# Shaping a nanobody against a response regulator domain

The starting design was a nanobody (VHH) seated against the helices and an adjoining loop of its target, a response regulatory domain-containing protein from Archangiaceae.

Target sequence: MVEDNEDIREGLTDLLESEGYSVVGTASAEDGLARLRTEVFHLVITDYMLPGENGGWMLEQAEREQRLRDTPAVMITAHPRVKPPPGVRLVHKPLDIDDFLRLVDHSVRPPPRAVGA

Starting nanobody: EVQLQASGGGLVQAGGSLRLSCAASRSLSSFLRSGWYRQAPGKQRELVASITLYGRTNYPDSVKGRFAISRDNAENTVYLQMNSLKPEDTAVYYCNTLDLNGNVFWGQGTQVTVSS

Backbone model:
């Protein structure tokens, strides 16, 4: 999750962790990209408007570097005319908390099936 | 549009207690985080307590163990219980809320005065 506002980032982290998700929050697109280079995620969520590079840039760079793979990606924006990178879901603000939680639940890559091992 | 009504301030002797209330015009479940801040004359506004939607709290060391933030979703009210008050706690206290879209809503201040 990439969100530059520390208070929102902490609140969303608490919300998602309380719902049972493991969350990595970053304050910038550049830091988000660095995490995508080193870890595998089940969902990537980013704001479009970030200090420095935007969320679209991060997703395009991760795809170019083959670090996004098949991970679902969601980009959130207040801008009406943003075109998302191919395969990225664009969601417009405003959102309420229930809509956000439904978005996450429906977007996250299914967990690996339990193996009868 | 969100309106916050802060109340419960007053004059209290050192070592005493007060409970501040912040009533919201909208359900507290629509906010990621609520907080209490204070501003003494000639100083910048500082956080004294915060609480997230699921109840995680944070306090600066200056008030930790003396202040407790809580919320009542049925009353749409955030509370600040202030115990063992000291003269340096004298300030105007403000509540706020933050939604997931970055909107911050502030209540009007309530004066707390702690006499020695």
């Amino acid at each position: 999750m990439v969100e530059d506002n520390e208070d929102i980032r902490e609140g969303l982290t608490d919300l998602l962790e309380s719902e049972g998700y493991s969350v990595v929050g970053t304050a910038s697109a550049e830091d988000g990209l660095a995490r995508l280079r080193t870890e595998v995620f089940h969902l990537v969520i980013t704001d479009y408007m970030l200090p420095g590079e935007n969320g679209g840039w991060m997703l395009e760079q991760a795809e170019r570097e083959q670090r996004l793979r098949d991970t679902p990606a969601v980009m959130i924006t207040a801008h009406p005319r943003v075109k998302p990178p191919p395969g990225v879901r664009l969601v417009h603000k405003p959102l309420d908390i229930d809509d956000f939680l439904r978005l996450v639940d429906h977007s996250v890559r299914p967990p690996p099936r339990a193996v009868g091992a | 549009e969100v309106q916050l009504q802060a109340s419960g301030g007053g004059l209290v002797q050192a070592g005493g207690s007060l409970r501040l209330s912040c009533a919201a015009s909208r359900s507290l479940s629509s906010f990621l985080r609520s907080g209490w801040y204070r501003q003494a004359p000639g100083k910048q506004r500082e956080l004294v307590a915060s609480i997230t939607l699921y109840g995680r709290t944070n306090y600066p060391d200056s008030v930790k163990g003396r202040f407790a933030i809580s919320r009542d979703n049925a009353e749409n009210t955030v509370y600040l219980q202030m115990n063992s008050l000291k003269p340096e706690d004298t300030a105007v206290y403000y509540c706020n809320t933050l939604d997931l879209n970055g909107n911050v809503f502030w209540g009007q201040g309530t004066q707390v005065t702690v006499s020695s």

Every structure and outcome described here was computed, and none was measured. Residues are numbered sequentially along each chain, without an antibody scheme.

In CDR1, the binder's Leu32 lay on a nonpolar patch formed by target Ile8, Gly11, Leu12 and Ile97, while its Arg33 paired with target Asp7. CDR2 ran along the target helix bearing Asp14, Leu15, Ser18 and Glu19. CDR3 reached from target Asp7 and Ile8 across to the stretch from Pro94 to Ile97. Each round mutated the best nanobody so far, called the reference, and was compared with it.

## CDR1, CDR2 and the nonpolar patch

Round 1 changed leucine 32 to valine, leucine 53 to isoleucine and tyrosine 54 to leucine, and the variant scored far below the reference. The original leucines had both touched target Ile97, and the tyrosine had hydrogen-bonded to target Glu19. The variant could not be placed reliably. Shorter reach at 32 or the missing hydroxyl at 54 may have contributed, but the effects could not be separated.

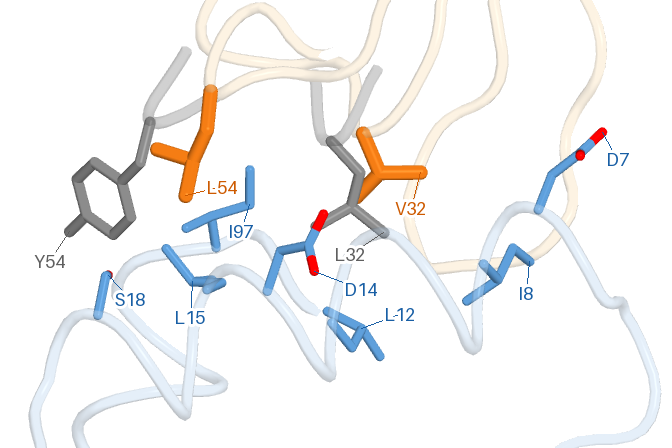
Leucine 32 to valine and tyrosine 54 to leucine near target Ile8, Leu12, Leu15 and Ile97, with old side chains gray, new ones orange and target residues blue. In every panel, a dashed line is a polar contact in that particular model; the description keeps to bonds found in a majority of the models.

In round 2, serine 30 to arginine left predicted binding about the same. Both side chains only grazed target Ile97, suggesting a peripheral position, and the serine stayed.

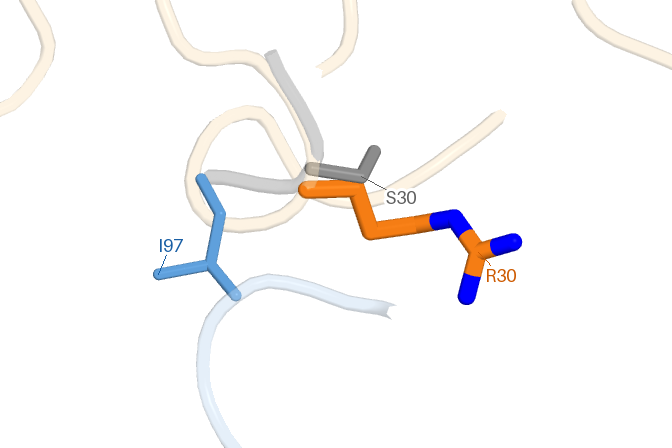
Serine 30 to arginine beside target Ile97.

## Where the patch meets the target loop

Leucine 100 to alanine, in round 3, was predicted to impair binding severely. The leucine had rested against target Leu95, Asp96 and Ile97, and no dependable binding mode emerged without it. Alanine's methyl group was probably too small to cover this surface.

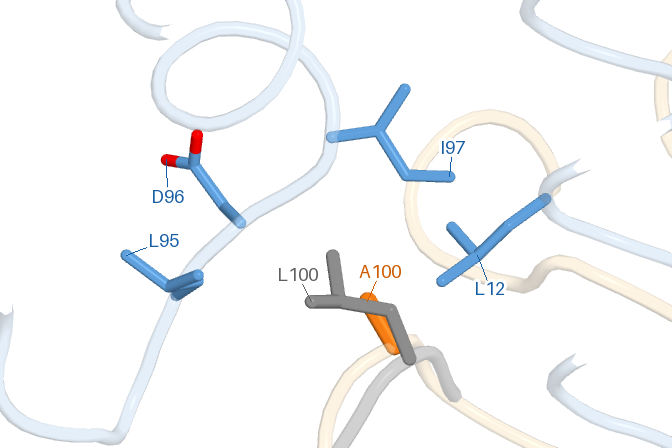
Leucine 100 to alanine near target Leu12, Leu95, Asp96 and Ile97.

Round 4 combined phenylalanine 31 to tryptophan with leucine 32 to asparagine and was far inferior by the score. The binder's Phe31 had merely brushed target Ile97, whereas its Leu32 had covered the nonpolar patch. The variant's placement was uncertain. Burying a polar amide on that patch was a plausible cost, although the larger ring could also have interfered.

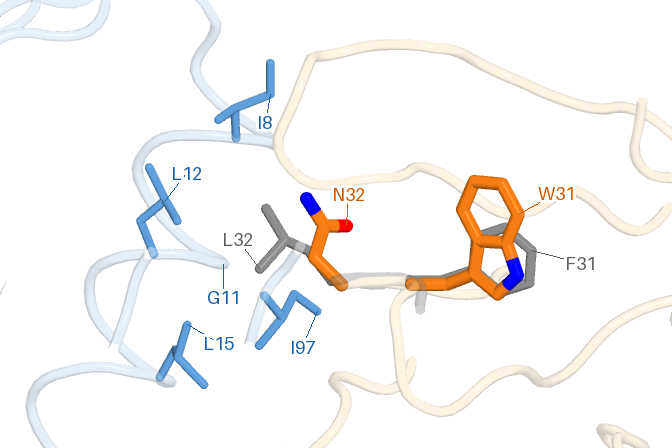
Leucine 32 to asparagine and phenylalanine 31 to tryptophan, laid onto the earlier design's pose, near target Ile8, Gly11, Leu12 and Ile97.

Round 5 changed leucine 100 to methionine and scored about level with the reference. Methionine kept the leucine's contacts and also reached target Leu12 and Phe100. The cost of ordering a flexible side chain may have offset that wider coverage, and the mutation was not kept.

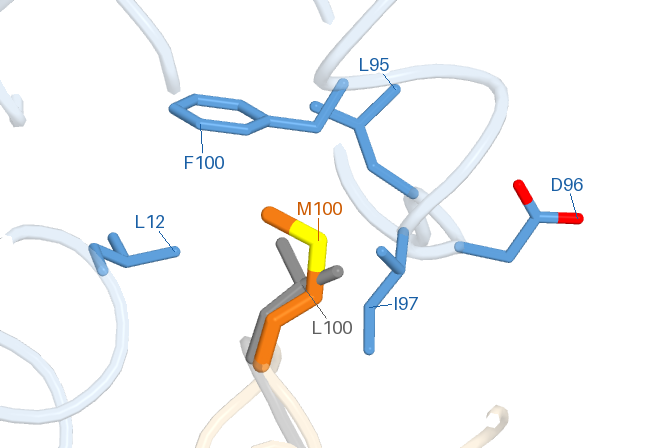
Leucine 100 to methionine among target Leu12, Leu95, Asp96, Ile97 and Phe100.

With asparagine 101 to glutamine in round 6, the nanobody was predicted to bind more weakly. The asparagine had leaned on target Pro94 and hydrogen-bonded to the backbone of target Leu95, while the variant had no well-defined fit. A backbone partner has little freedom to move, so the extra methylene may have carried the amide out of position.

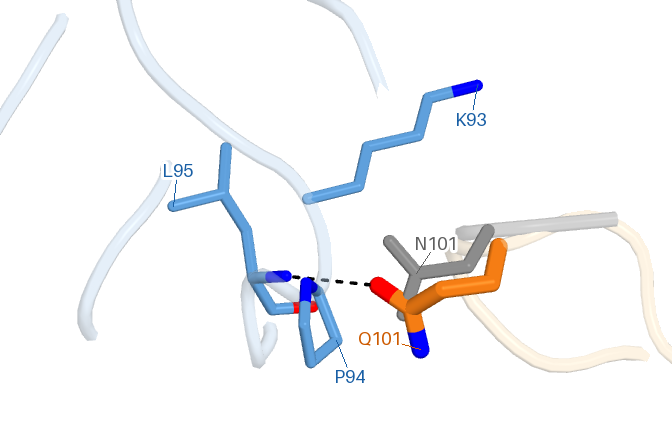
Asparagine 101 to glutamine beside target Lys93, Pro94 and Leu95.

## The acidic helix and the flanks of the patch

Tyrosine 54 to phenylalanine, in round 7, was expected to hurt binding. The tyrosine had lain against target Leu15 and Ser18 while hydrogen-bonding to target Glu19, and the variant could not be positioned with confidence. Because only the hydroxyl was removed, the result pointed to a role for that polar bond.

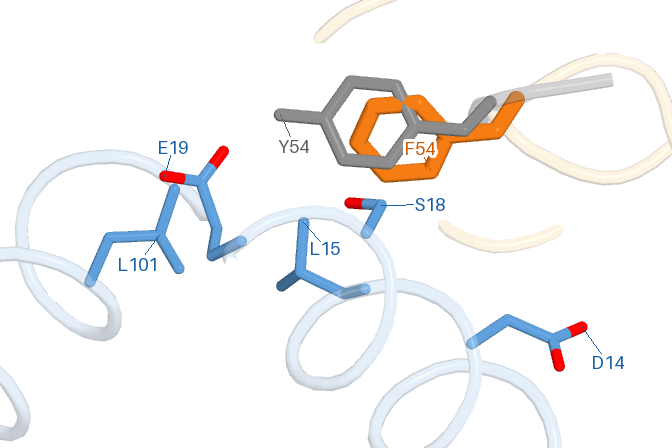
Tyrosine 54 to phenylalanine near target Leu15, Ser18 and Glu19.

Round 8 changed tyrosine 54 to arginine, leucine 100 to isoleucine and glycine 102 to alanine, and the variant was predicted to bind more tightly. It became the reference. The binder's Arg54 still lay along target Leu15 and Ser18, but now hydrogen-bonded to that serine and formed a salt bridge with target Glu19. Its Ile100 kept the leucine's contacts and added target Leu12 and Phe100. Its Ala102, like the glycine, hardly met target Ile8, and its Arg33 settled against target Asp7.

Arginine plausibly suited the site, since its hydrocarbon stem can cover a leucine while its charged tip meets an acid. However, none of these mutations was tested alone on the starting design, so the gain belonged to the set.

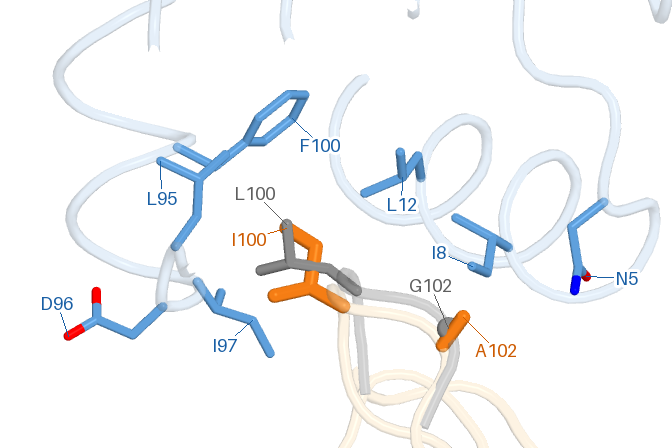
Leucine 100 to isoleucine and glycine 102 to alanine near target Ile8, Leu12, Leu95, Ile97 and Phe100.

Round 9 paired serine 30 to arginine with phenylalanine 31 to valine and scored below the reference. The arginine formed a salt bridge with target Asp96, while the valine lost the ring's faint contact with target Ile97. Since the arginine alone had been neutral on the starting design, suspicion fell on losing the ring, which may have supported CDR1. A new salt bridge did not guarantee a better design.

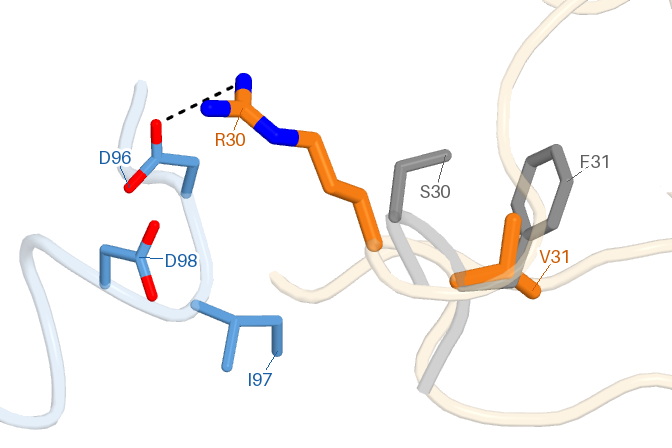
Serine 30 to arginine and phenylalanine 31 to valine near target Asp96, Ile97 and Asp98.

In round 10, leucine 98 to isoleucine made no appreciable difference to the score and was not adopted. Either isomer sat against target Asp7 and Ile8, although in the variant the binder's Ile100 lost contact with target Ile97.

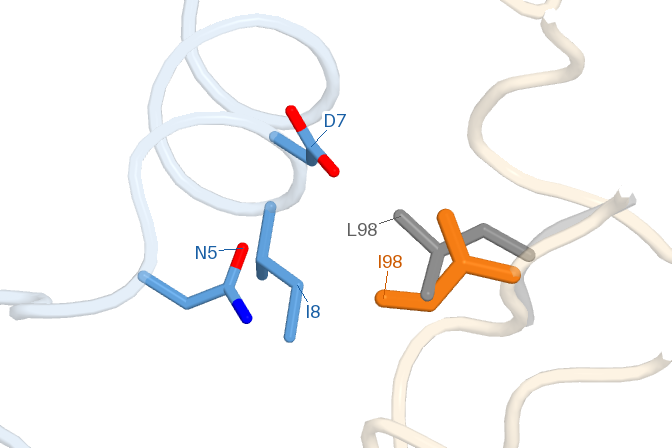
Leucine 98 to isoleucine beside target Asn5, Asp7 and Ile8.

Arginine 33 to lysine, in round 11, was predicted to improve binding and was carried forward. Both residues rested on target Asp7 and formed salt bridges with target Asp7 and Glu10. Positive charge suited these acids, but the unchanged contacts did not explain lysine's advantage.

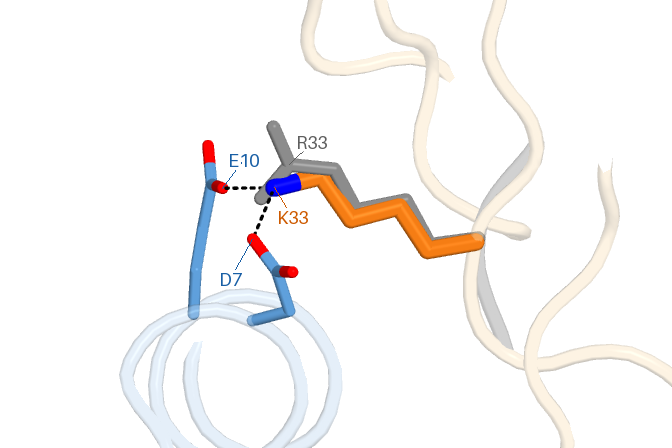
Arginine 33 to lysine with target Asp7 and Glu10.

Round 12 changed leucine 53 to arginine and was inferior by the score. The arginine kept the contact with target Ile97 and added target Leu15, while the binder's Leu32 gained contact with target Ile97. Next door, however, the binder's Arg54 lost its interactions with target Leu15, Ser18 and Glu19, gaining only a backbone hydrogen bond to target Asp14. The new side chain appeared to displace a more useful neighbour.

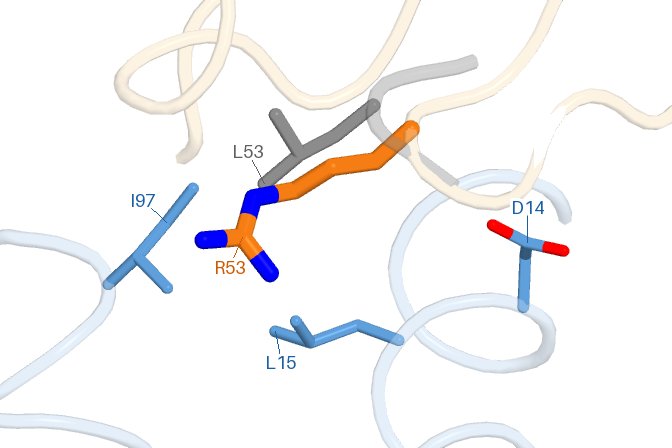
Leucine 53 to arginine near target Asp14, Leu15 and Ile97.

## CDR3 beside target Asp7 and Ile8

In round 13, leucine 98 to lysine was predicted to impair binding. Lysine stayed against target Asp7 and added a salt bridge to it, but gave up the leucine's contact with target Ile8. Nonpolar coverage seemed to be worth more here than another charge pair with an acid already engaged by the binder's Lys33.

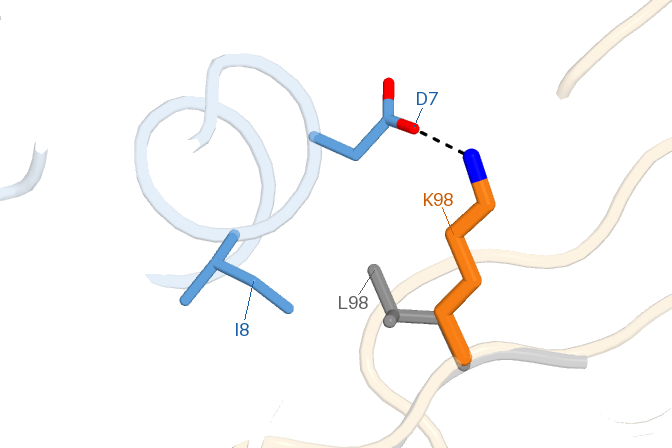
Leucine 98 to lysine beside target Asp7 and Ile8.

Round 14 returned alanine 102 to glycine and scored on a par with the reference, so the alanine remained. Neither residue did more than skim target Ile8. This suggested that the gain in round 8 had come from binder position 54, position 100 or both.

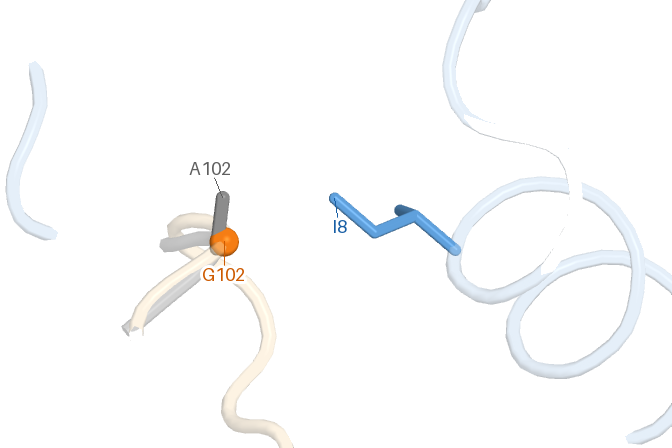
Alanine 102 to glycine beside target Ile8.

## CDR1 and its neighbours across the helix

Round 15 changed leucine 32 to phenylalanine, lysine 33 to arginine and threonine 52 to valine, a combination expected to hurt binding greatly. In the reference, the leucine had covered target Ile8, Gly11 and Leu12, and the lysine had paired with target Asp7 and Glu10. The threonine had touched target Glu10 and hydrogen-bonded to target Asp14.

No trustworthy arrangement was found for the variant. Phenylalanine may have crowded the patch, valine lacked the bonding hydroxyl, and arginine undid an earlier gain, but their shares of the loss were unknown.

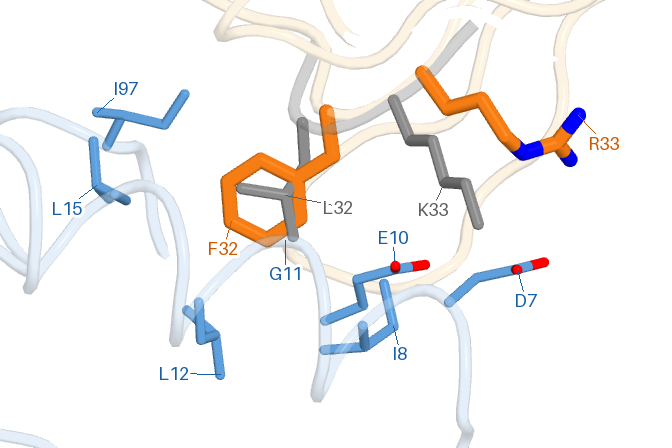
Leucine 32 to phenylalanine and lysine 33 to arginine near target Asp7, Ile8, Glu10, Gly11 and Leu12.

Round 16 combined phenylalanine 31 to tyrosine with leucine 98 to isoleucine and was superior by the score, becoming the reference. The ring still only grazed target Ile97, and isoleucine met target Asp7 and Ile8 as leucine had, so the contacts offered no explanation. Isoleucine's neutral result in round 10 hinted at a role for the tyrosine or the pairing, though that test had used an earlier reference.

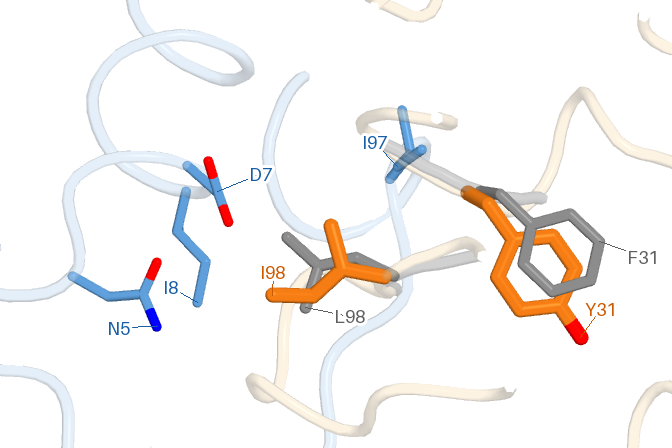
Leucine 98 to isoleucine and phenylalanine 31 to tyrosine near target Asn5, Asp7, Ile8 and Ile97.

With leucine 32 to glycine and isoleucine 98 to leucine in round 17, the nanobody was predicted to bind far more weakly. The original side chains had covered the nonpolar patch and neighbouring target Asp7, and the variant's position was unresolved. Leucine at 98 had served in earlier references, so the likelier cause was glycine, which would leave the patch bare and loosen CDR1.

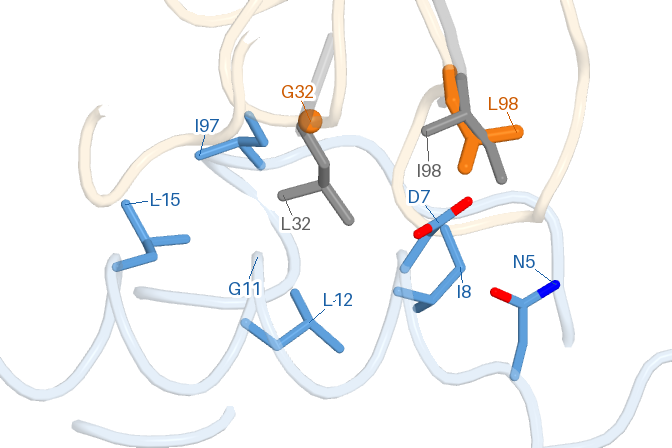
Leucine 32 to glycine and isoleucine 98 to leucine near target Asp7, Ile8, Gly11, Leu12 and Ile97.

## The whole interface

The best design came from round 16 and scored far above the start, with moderate confidence in its predicted interface. It carried phenylalanine 31 to tyrosine, arginine 33 to lysine, tyrosine 54 to arginine, leucine 98 to isoleucine, leucine 100 to isoleucine and glycine 102 to alanine.

Final nanobody: EVQLQASGGGLVQAGGSLRLSCAASRSLSSYLKSGWYRQAPGKQRELVASITLRGRTNYPDSVKGRFAISRDNAENTVYLQMNSLKPEDTAVYYCNTIDINANVFWGQGTQVTVSS

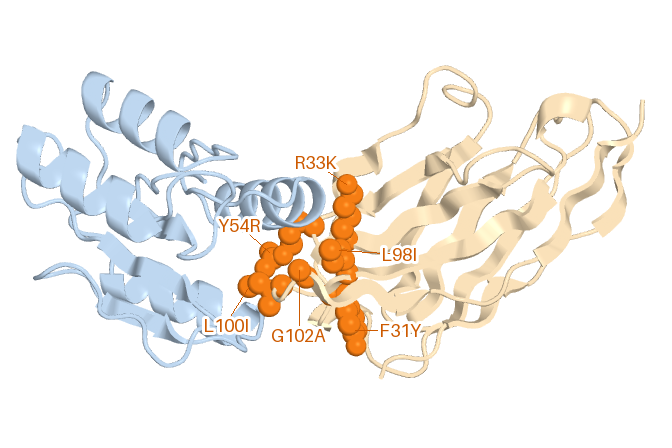
The final complex, with the target pale blue, the binder pale orange and side chains that differ from the start as orange spheres.

The predictions favored a centre of medium-sized nonpolar side chains on the binder: leucine at 32 over target Ile8, Gly11, Leu12 and Ile97, isoleucine or leucine at 98 against target Ile8, and isoleucine, leucine or methionine at 100 beside target Leu95.

Around that centre, they favored positive and hydrogen-bonding groups facing the acidic helix. The binder's Lys33 met target Asp7 and Glu10, and its Arg54 met target Ser18 and Glu19. Its Thr52, Arg56 and Asn58 together engaged target Glu10, Asp14 and Glu17, though none was tested alone. Asparagine was preferred at binder position 101, against the target loop's backbone, and an aromatic ring seemed useful at 31, while 30 and 102 mattered little.

By these predictions, the changes to avoid were shrinking binder position 100, lengthening 101, removing the polar tip at 54, and placing positive charge at 53 or 98. Every variant that replaced the binder's Leu32 also scored far lower, although each carried other mutations too.